Side-chain changes in an antibody Fv against a bacterial STAS domain-containing protein

Target, a bacterial STAS domain-containing protein: MLKITTLIHTESTTFRLEGRLAGPWVQELERCWVSTVDMRKKHPFSVDLSAVTYVDSEGKDLLKKIHQQGATLVASGCLTSSIVKEITQSVRSGERMKGLDGC

Starting Fv, with its heavy chain (HC) and light chain (LC) each numbered sequentially: VH: QVQLVQSGAEVKKPGSSVKVSCKASGYDSKFYFIHWVRQAPGQGLEWMGEIFVVLNKADYNQRFKGRVTITADESTSTAYMELSSLRSEDTAVYYCARPLNLWIGALAIWGQGTLVTVSS VL: DIVMTQTPLSLSVTPGQPASISCRSSQSLLFSDGKSLLHWYLQKPGQSPQLLIYEVSNRFSGVPDRFSGSGSGTDFTLKISRVEAEDVGVYYCMQDLQDPYTFGQGTKLEIK

Folding the sequences together gives this model.
């Protein structure tokens, strides 16, 4: 089960994810992402993974693509920081990762 | 590496249409915009429109008022620009271009250009 | 439409000397996130445009550090600290704050 909360600020947009990014929920995240990019053109975007407990291979692929487009991936614990580091480790010199420190 | 490769030069008569293709290669994502920009001989650059490829949703410069149609085929990573009711002043090089990313609209990757000549 | 006005329209520079190109917009290019949506391109003779500077002052990958950008609001400047022969071409500013996206008229840089 995945919960997606969209946080809209004047200067940015954040997806807060809670639970498991796996199976059919990967397509659900993609649908939410595409729609939000269209509505919030040019606003910087971040994905908060702090409450994510599991990400499958398709979920990692989607997060990688989102990050490659310039979105920030946010983590706040060792588990989620490890997931973020794995997803973005092979991305060439792009966005700096947030929340990777301390693990 | 990401590249945009356009279709070849065309010679057209006034009143006809042209459809220019732009194939993206080296992309691993469907989440991108393609823009179309033209340049008449000896002139500056003019933005024609953009398309968000995954949605097949285009936005147009109103100056072209229903003469331009921008589409995309996600399965082939190809965008198209069709300009109808051609006039001699439509003689130009037509470029496709891709922004840096979804939030920074600076056009980082450009196709080689397609010369369209409209003459009687 | 946002009108982009470049000055000068033509510039002739001795190799090794600095060059400066001005771009003025008819309204502020400041976006809600605090960035100004102003970009610079170079079109070398016979080539497609290439990105030099994005969002006023950020050099694109592979662009030499002799290129720099500055400005805010409606007034922007591209500087080349030491002009080289390969810098010949037409320089364009562009805004993407508001549809339609618009370019300046171009500044032709020549070597003397």
């Amino acid at each position: 089960m995945l919960k997606i909360t969209t946080l809209i600020h004047t200067e940015s947009t954040t997806f807060r994810l809670e639970g498991r990014l796996a199976g059919p929920w990967v397509q659900e995240l993609e649908r939410c992402w595409v729609s939000t990019v269209d509505m919030r053109k040019k606003h910087p975007f971040s994905v908060d993974l702090s409450a994510v407990t599991y990400v499958d291979s398709e979920g990692k692929d989607l997060l990688k693509k989102i990050h490659q487009q310039g979105a920030t991936l946010v983590a706040s614990g060792c588990l989620t920081s490890s997931i973020v580091k794995e997803i973005t480790q092979s991305v060439r010199s792009g966005e700096r990762m947030k929340g990777l420190d301390g693990c | 590496q990401v590249q945009l490769v356009q279709s070849g030069a065309e010679v057209k008569k006034p009143g006809s249409s042209v459809k220019v293709s732009c194939k993206a290669s080296g992309y691993d994502s469907k989440f991108y915009f393609i823009h179309w920009v033209r340049q008449a001989p000896g002139q500056g650059l003019e933005w024609m429109g953009e398309i968000f490829v995954v949605l097949n949703k285009a936005d147009y410069n109103q100056r072209f008022k229903g003469r331009v149609t921008i589409t995309a085929d996600e399965s082939t990573s190809t965008a198209y620009m069709e300009l109808s009711s051609l006039r001699s002043e439509d003689t130009a090089v037509y470029y496709c271009a891709r922004p840096l990313n979804l939030w920074i609209g600076a056009l980082a990757i450009w196709g080689q250009g397609t010369l369209v000549t409209v003459s009687s | 439409d946002i009108v982009m006005t470049q000055t000068p329209l033509s510039l002739s520079v001795t190799p090794g000397q600095p060059a400066s190109i001005s771009c003025r917009s008819s309204q502020s290019l400041l976006f809600s996130d605090g960035k100004s949506l102003l970009h610079w391109y170079l079109q070398k003779p016979g080539q497609s445009p290439q990105l030099l500077i994005y969002e006023v002052s950020n050099r694109f990958s592979g662009v030499p550090d002799r290129f720099s950008g500055s400005g805010s609001g409606t007034d922007f400047t591209l500087k080349i600290s030491r002009v080289e022969a390969e810098d010949v071409g037409v320089y364009y500013c562009m805004q993407d704050l508001q549809d339609p996206y618009t370019f300046g008229q171009g500044t032709k840089l020549e070597i003397k």

Nothing here has been assayed; all structures and effects on binding are a model's predictions.

Round 1 makes HC L55V in CDR-H2, and with it in place, predicted binding falls. HC Leu55 rests against target Val34 and Asp38, a helical turn apart. The variant cannot be placed reliably on the target, but the shorter valine plausibly fails to span these residues. The starting Fv remains the template, the design on which the next change is made.

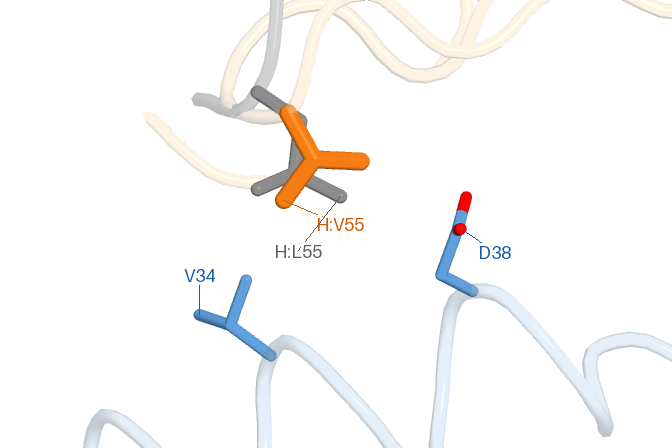
HC L55V beside target Val34 and Asp38, with the old side chain gray, the new one orange and target residues blue. These views use one predicted model apiece and draw its polar contacts as dashes; the text counts only contacts that most of the models share.

In round 2, LC F31T in CDR-L1 appears to compromise modelled binding. The LC Phe31 ring lies against Lys42 and His43 in a target loop. No dependable structure emerges for the variant, though a small, polar threonine would probably cover less of that loop. The template keeps phenylalanine.

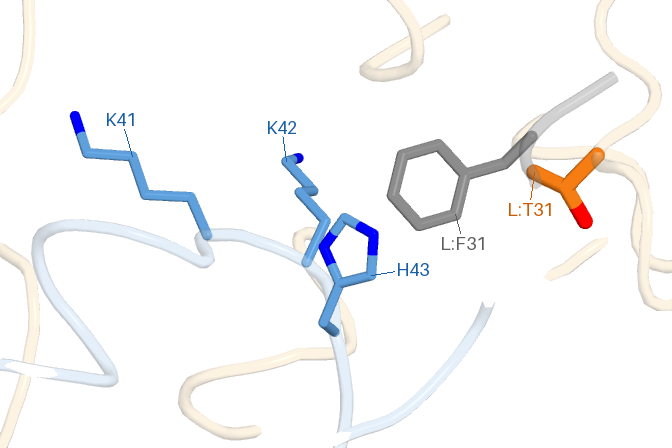
LC F31T beside target Lys41, Lys42 and His43.

In round 3, HC F31L in CDR-H1 is predicted to reduce binding sharply. HC Phe31 sits among target Glu30, Trp33, Val34, Leu62 and Lys65, and its backbone hydrogen-bonds to Gln69. Leucine's placement is uncertain, but its failure suggests that this helical patch needs a broad ring as well as hydrophobicity. The change is dropped.

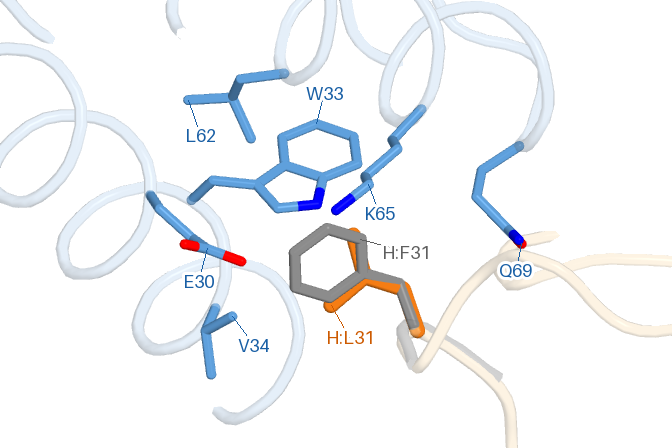
HC F31L among target Glu30, Trp33, Val34, Leu62, Lys65 and Gln69.

Round 4 sets HC L55K against the target, and the prediction is strongly unfavorable. Lysine might seem a natural partner for target Asp38, but HC Lys57 already forms that salt bridge. With no reliable pose, one can only infer that the change crowds positive charges together and sacrifices leucine's contact with target Val34. Leucine stays.

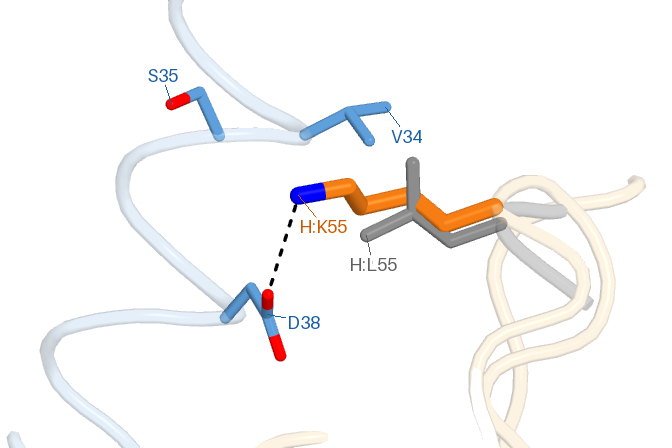
HC L55K beside target Val34, Ser35 and Asp38.

Round 5 evaluates HC N101W in CDR-H3, which neither helps nor hurts computed binding. HC Asn101 touches target Gln69, and tryptophan extends the contact to Gly70. The added reach brings no evident benefit, so the template keeps asparagine.

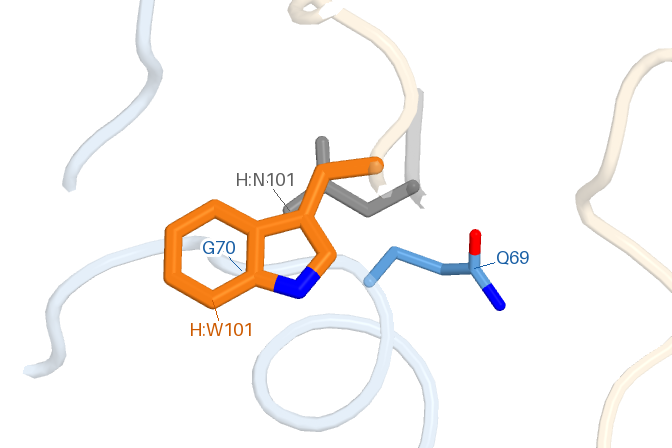
HC N101W beside target Gln69 and Gly70.

The round 6 change, HC F52Y in CDR-H2, seems to hurt predicted binding. HC Phe52 covers target Val34 and Val37. The variant's geometry is unresolved, but a hydroxyl pressed against these valines could lose its water without finding a hydrogen-bond partner. The template is unchanged.

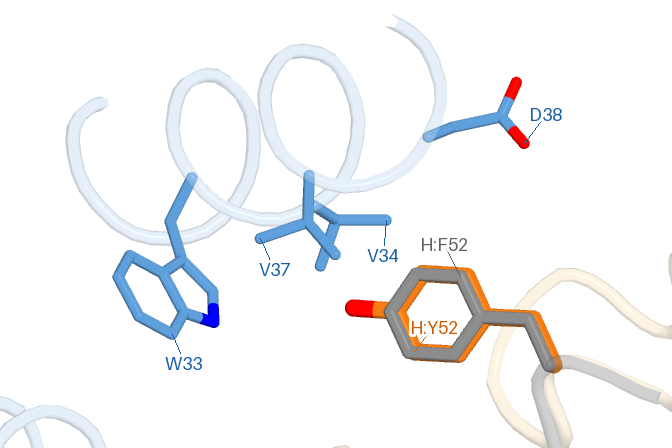
HC F52Y beside target Trp33, Val34, Val37 and Asp38.

With LC D33H in place in round 7, predicted binding rises. LC Asp33, in CDR-L1, lies against target Glu11 and Pro44. Histidine still touches Glu11 and adds a hydrogen bond to it through its own backbone, while LC Ser32 loses its bond to the backbone of target Thr10. Removing a negative charge beside a glutamate may contribute to the gain. This variant becomes the template.

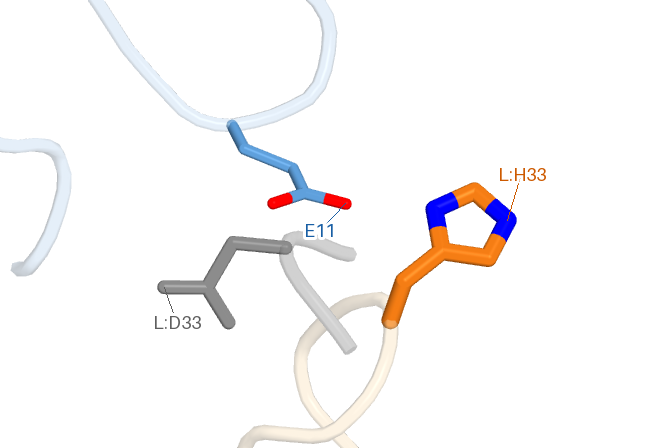
LC D33H beside target Glu11, with the old binder laid onto the new pose.

According to the model, HC L55D in round 8 appears to compromise binding. Leucine's contacts with target Val34 and Asp38 disappear, and the new carboxylate sits near that of Asp38, where repulsion is likely. Together with valine and lysine, this suggests that the site favors an uncharged side chain of sufficient reach. Leucine is retained.

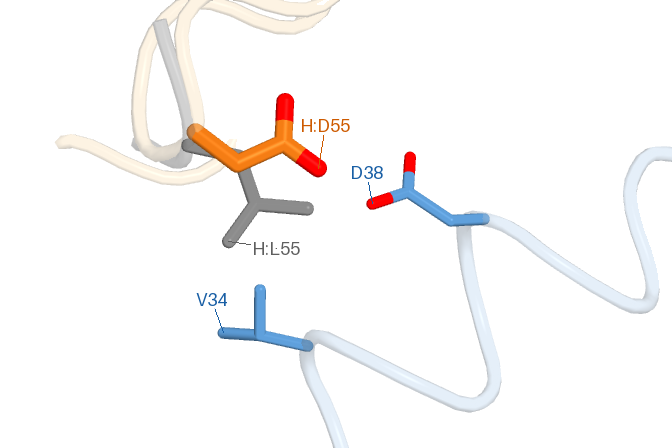
HC L55D beside target Val34 and Asp38.

In round 9, HC L102F in CDR-H3 greatly reduces expected binding. HC Leu102 nestles among target Trp33, Val37 and Gln69. The variant yields no trustworthy pose, but a rigid ring may be too bulky for that space. The change is discarded.

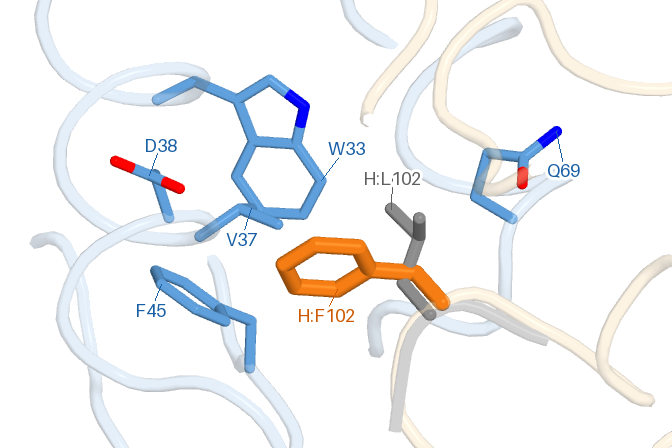
HC L102F laid onto the earlier design's pose, with target Trp33, Val37, Asp38, Phe45 and Gln69.

Round 10 sets HC F31Y against the target, and the prediction is strongly favorable. The ring keeps its contacts with target Glu30, Trp33, Val34 and Lys65, though not Leu62. Its new hydroxyl hydrogen-bonds to Glu30, and a bond from its backbone to Gln69, missing in the template, returns. Nearby, HC Asp28 gains a salt bridge with target Lys65, HC Tyr32 meets target Gln69, and HC Trp103 bonds to the Gln69 backbone while leaving target Pro44 and Ala71. The hydroxyl probably succeeds here, unlike at HC position 52, because an acceptor waits at the edge of the hydrophobic patch. This variant becomes the template.

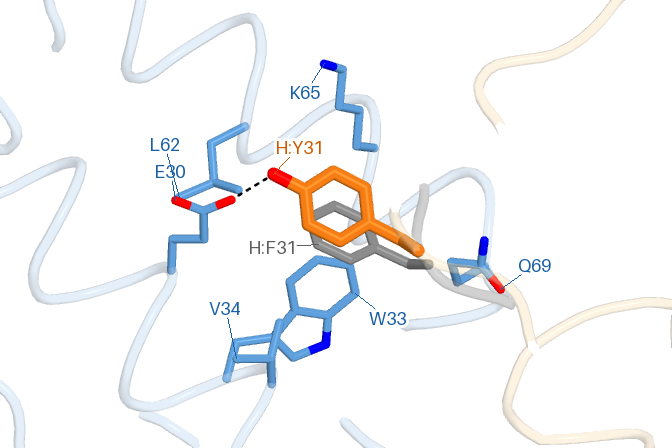
HC F31Y among target Glu30, Trp33, Val34, Leu62, Lys65 and Gln69.

With HC Y31I/LC D96L in place in round 11, predicted binding falls steeply. The first change removes the ring and its hydrogen bond to target Glu30; the second, in CDR-L3, removes a salt bridge with target Lys42. The complex cannot be modelled with confidence, and the loss cannot be assigned to either change alone. Neither is kept.

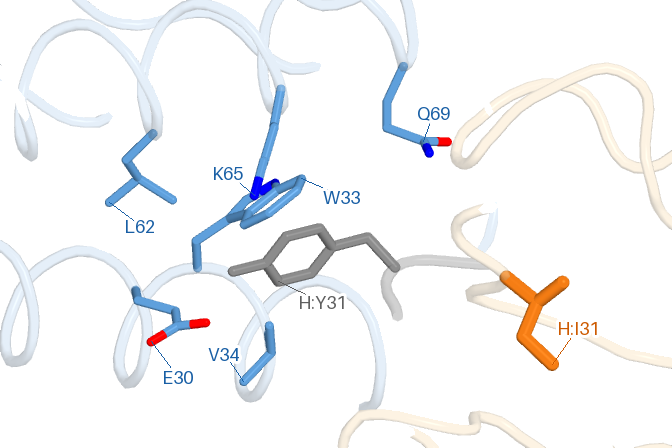
HC Y31I laid onto the earlier design's pose, with target Glu30, Trp33, Val34, Leu62, Lys65 and Gln69.

In round 12, LC K35R in CDR-L1 appears neutral for computed binding. LC Lys35 has no lasting contact with the target, whereas arginine hydrogen-bonds to the backbone of target Lys42. Meanwhile HC Trp103 regains target Pro44 but loses Val37, Phe45 and its bond to the Gln69 backbone. These shifts may cancel, and the template keeps lysine.

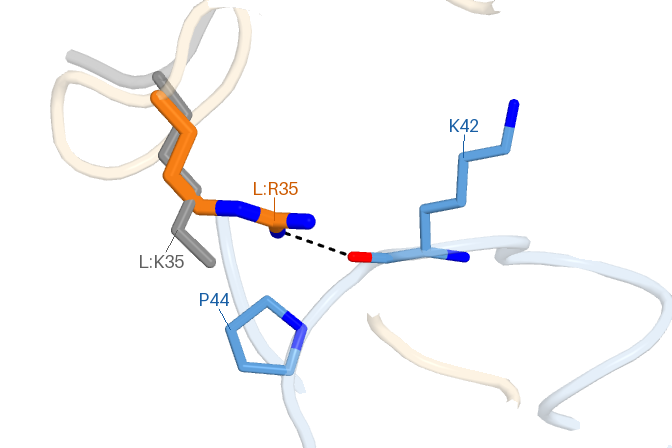
LC K35R beside target Lys42 and Pro44.

In round 13, HC L102N leaves predicted binding about the same. Asparagine gives up leucine's contact with target Trp33 but still touches Val37 and Gln69, adding a side-chain hydrogen bond to Gln69 and a backbone-to-backbone bond with Lys42. Among other shifts, HC Trp103 trades target Val37 and Phe45 for Pro44. Polar bonds apparently can make up for lost packing when the side chain stays compact. The template retains leucine.

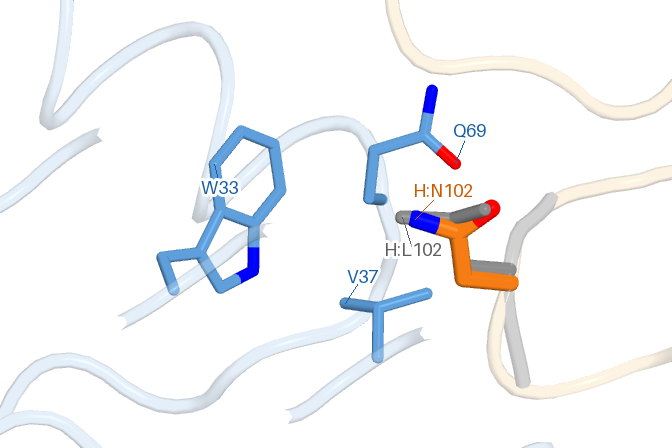
HC L102N beside target Trp33, Val37 and Gln69.

Round 14 tries HC G105I in CDR-H3, and the prediction is unfavorable. Glycine only grazes target Lys42, while isoleucine presses against it. That lysine then loses its salt bridge with LC Asp96 and its hydrogen bond with LC Tyr101. The added bulk seems to displace interactions worth more than its own, so glycine stays.

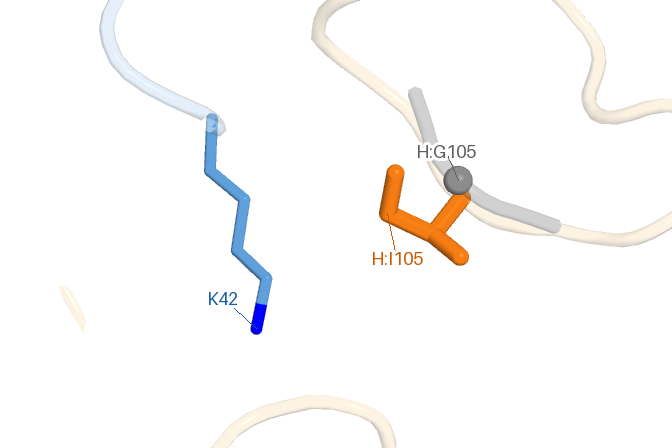
HC G105I beside target Lys42.

Round 15 evaluates HC L102F/LC S32H, which badly hurts modelled binding. Phenylalanine keeps leucine's contacts with target Val37 and Gln69 but meets Arg40 instead of Trp33. In CDR-L1, where serine touches only target Glu11, histidine also reaches Lys42 and His43 and bonds to the Lys42 backbone. Round 9 makes phenylalanine the likely cause, leaving the histidine's own effect unknown. Both changes are dropped.

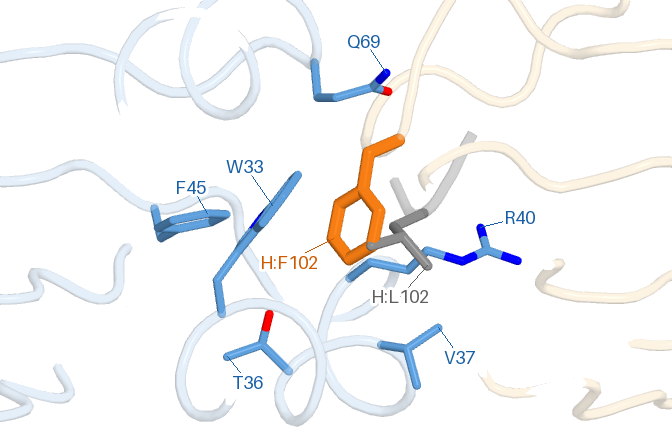
HC L102F among target Trp33, Thr36, Val37, Arg40, Phe45 and Gln69.

The round 16 pair, LC H33D/K35R, seems to help predicted binding. The restored aspartate touches target Glu11 and Pro44 without histidine's hydrogen bonds to Glu11, and arginine again bonds to the backbone of target Lys42. Elsewhere, HC Phe52 reaches target Asp38, HC Asn101 bonds to the backbone of target Gln69, and HC Leu102 meets target Phe45, while HC Trp103 leaves target Val37 and LC Ser32 leaves target Glu11.

Arginine alone is neutral in round 12, and aspartate trails histidine in round 7, so these residues appear to depend on their surroundings. Perhaps aspartate helps orient arginine within the loop, although the target contacts do not establish this. Both changes enter the template.

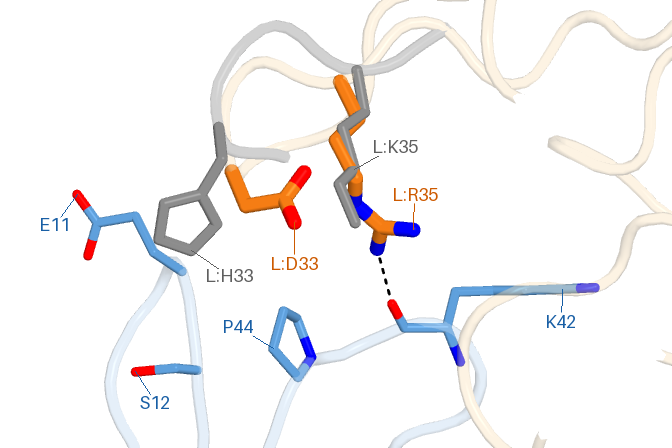
LC H33D/K35R beside target Glu11, Ser12, Lys42 and Pro44.

With HC Y31N in place in round 17, predicted binding falls sharply. Tyrosine's contacts with target Glu30, Trp33, Val34 and Lys65 vanish, and asparagine merely brushes Gln69. HC Leu102 also loses target Phe45, and HC Trp103 its bond to the Gln69 backbone. A polar group seems of little use here without a ring to fill the site. Tyrosine stays.

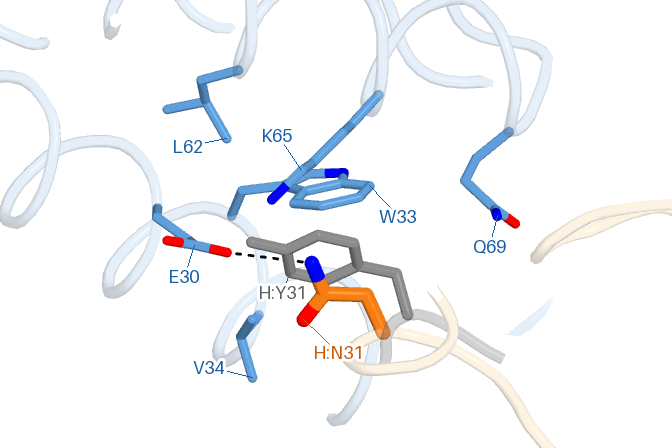
HC Y31N among target Glu30, Trp33, Val34, Leu62, Lys65 and Gln69.

According to the model, LC R35D in round 18 appears to compromise binding severely. Arginine's bond to the backbone of target Lys42 goes, and aspartate finds no stable partner on the target. LC Ser32 gains a bond to target His43, but LC Leu37, HC Phe52 and HC Leu102 part from target Lys42, Asp38 and Phe45, respectively. A short carboxylate cannot donate the lost bond and may also repel LC Asp33, which would explain why lysine is better tolerated. Arginine stays.

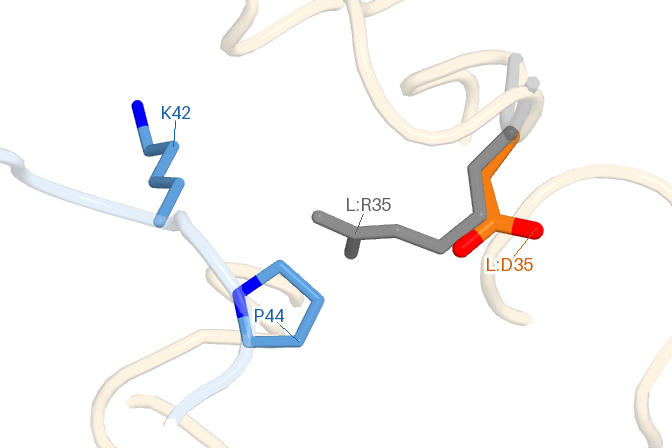
LC R35D beside target Lys42 and Pro44.

The best design overall is the round 16 template, which differs from the start only by HC F31Y/LC K35R. Its interface is modelled with confidence, and it is predicted to bind far better than the starting Fv.

Final sequence: VH: QVQLVQSGAEVKKPGSSVKVSCKASGYDSKYYFIHWVRQAPGQGLEWMGEIFVVLNKADYNQRFKGRVTITADESTSTAYMELSSLRSEDTAVYYCARPLNLWIGALAIWGQGTLVTVSS VL: DIVMTQTPLSLSVTPGQPASISCRSSQSLLFSDGRSLLHWYLQKPGQSPQLLIYEVSNRFSGVPDRFSGSGSGTDFTLKISRVEAEDVGVYYCMQDLQDPYTFGQGTKLEIK

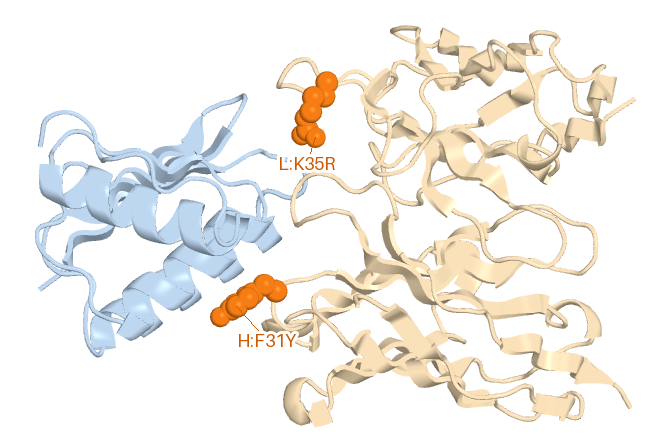
The whole final complex, with the target pale blue, the binder pale orange and the changed side chains, HC Tyr31 and LC Arg35, as orange spheres.

Against this target's helices, the predictions favor an aromatic ring at HC position 31, preferably tyrosine, which covers target Trp33 and Val34 while bonding to Glu30. Beside it they favor hydrophobic HC Phe52 and HC Leu55, and a compact leucine or asparagine at HC position 102. HC Trp103 and the salt bridges from HC Asp28, Lys30, Glu50, Lys57 and Asp59 also line the modelled interface, though no round varies them.

Around target Lys42, the predictions favor the ring of LC Phe31, a long hydrogen-bond donor in LC Arg35 accompanied by LC Asp33, and glycine at HC position 105, which leaves room for LC Asp96 and LC Tyr101 to hold the lysine. They disfavor losing the ring at position 31 of either chain, a hydroxyl at HC 52, a shorter or charged residue at HC 55, extra bulk at HC 102 or HC 105, and a negative charge at LC 35.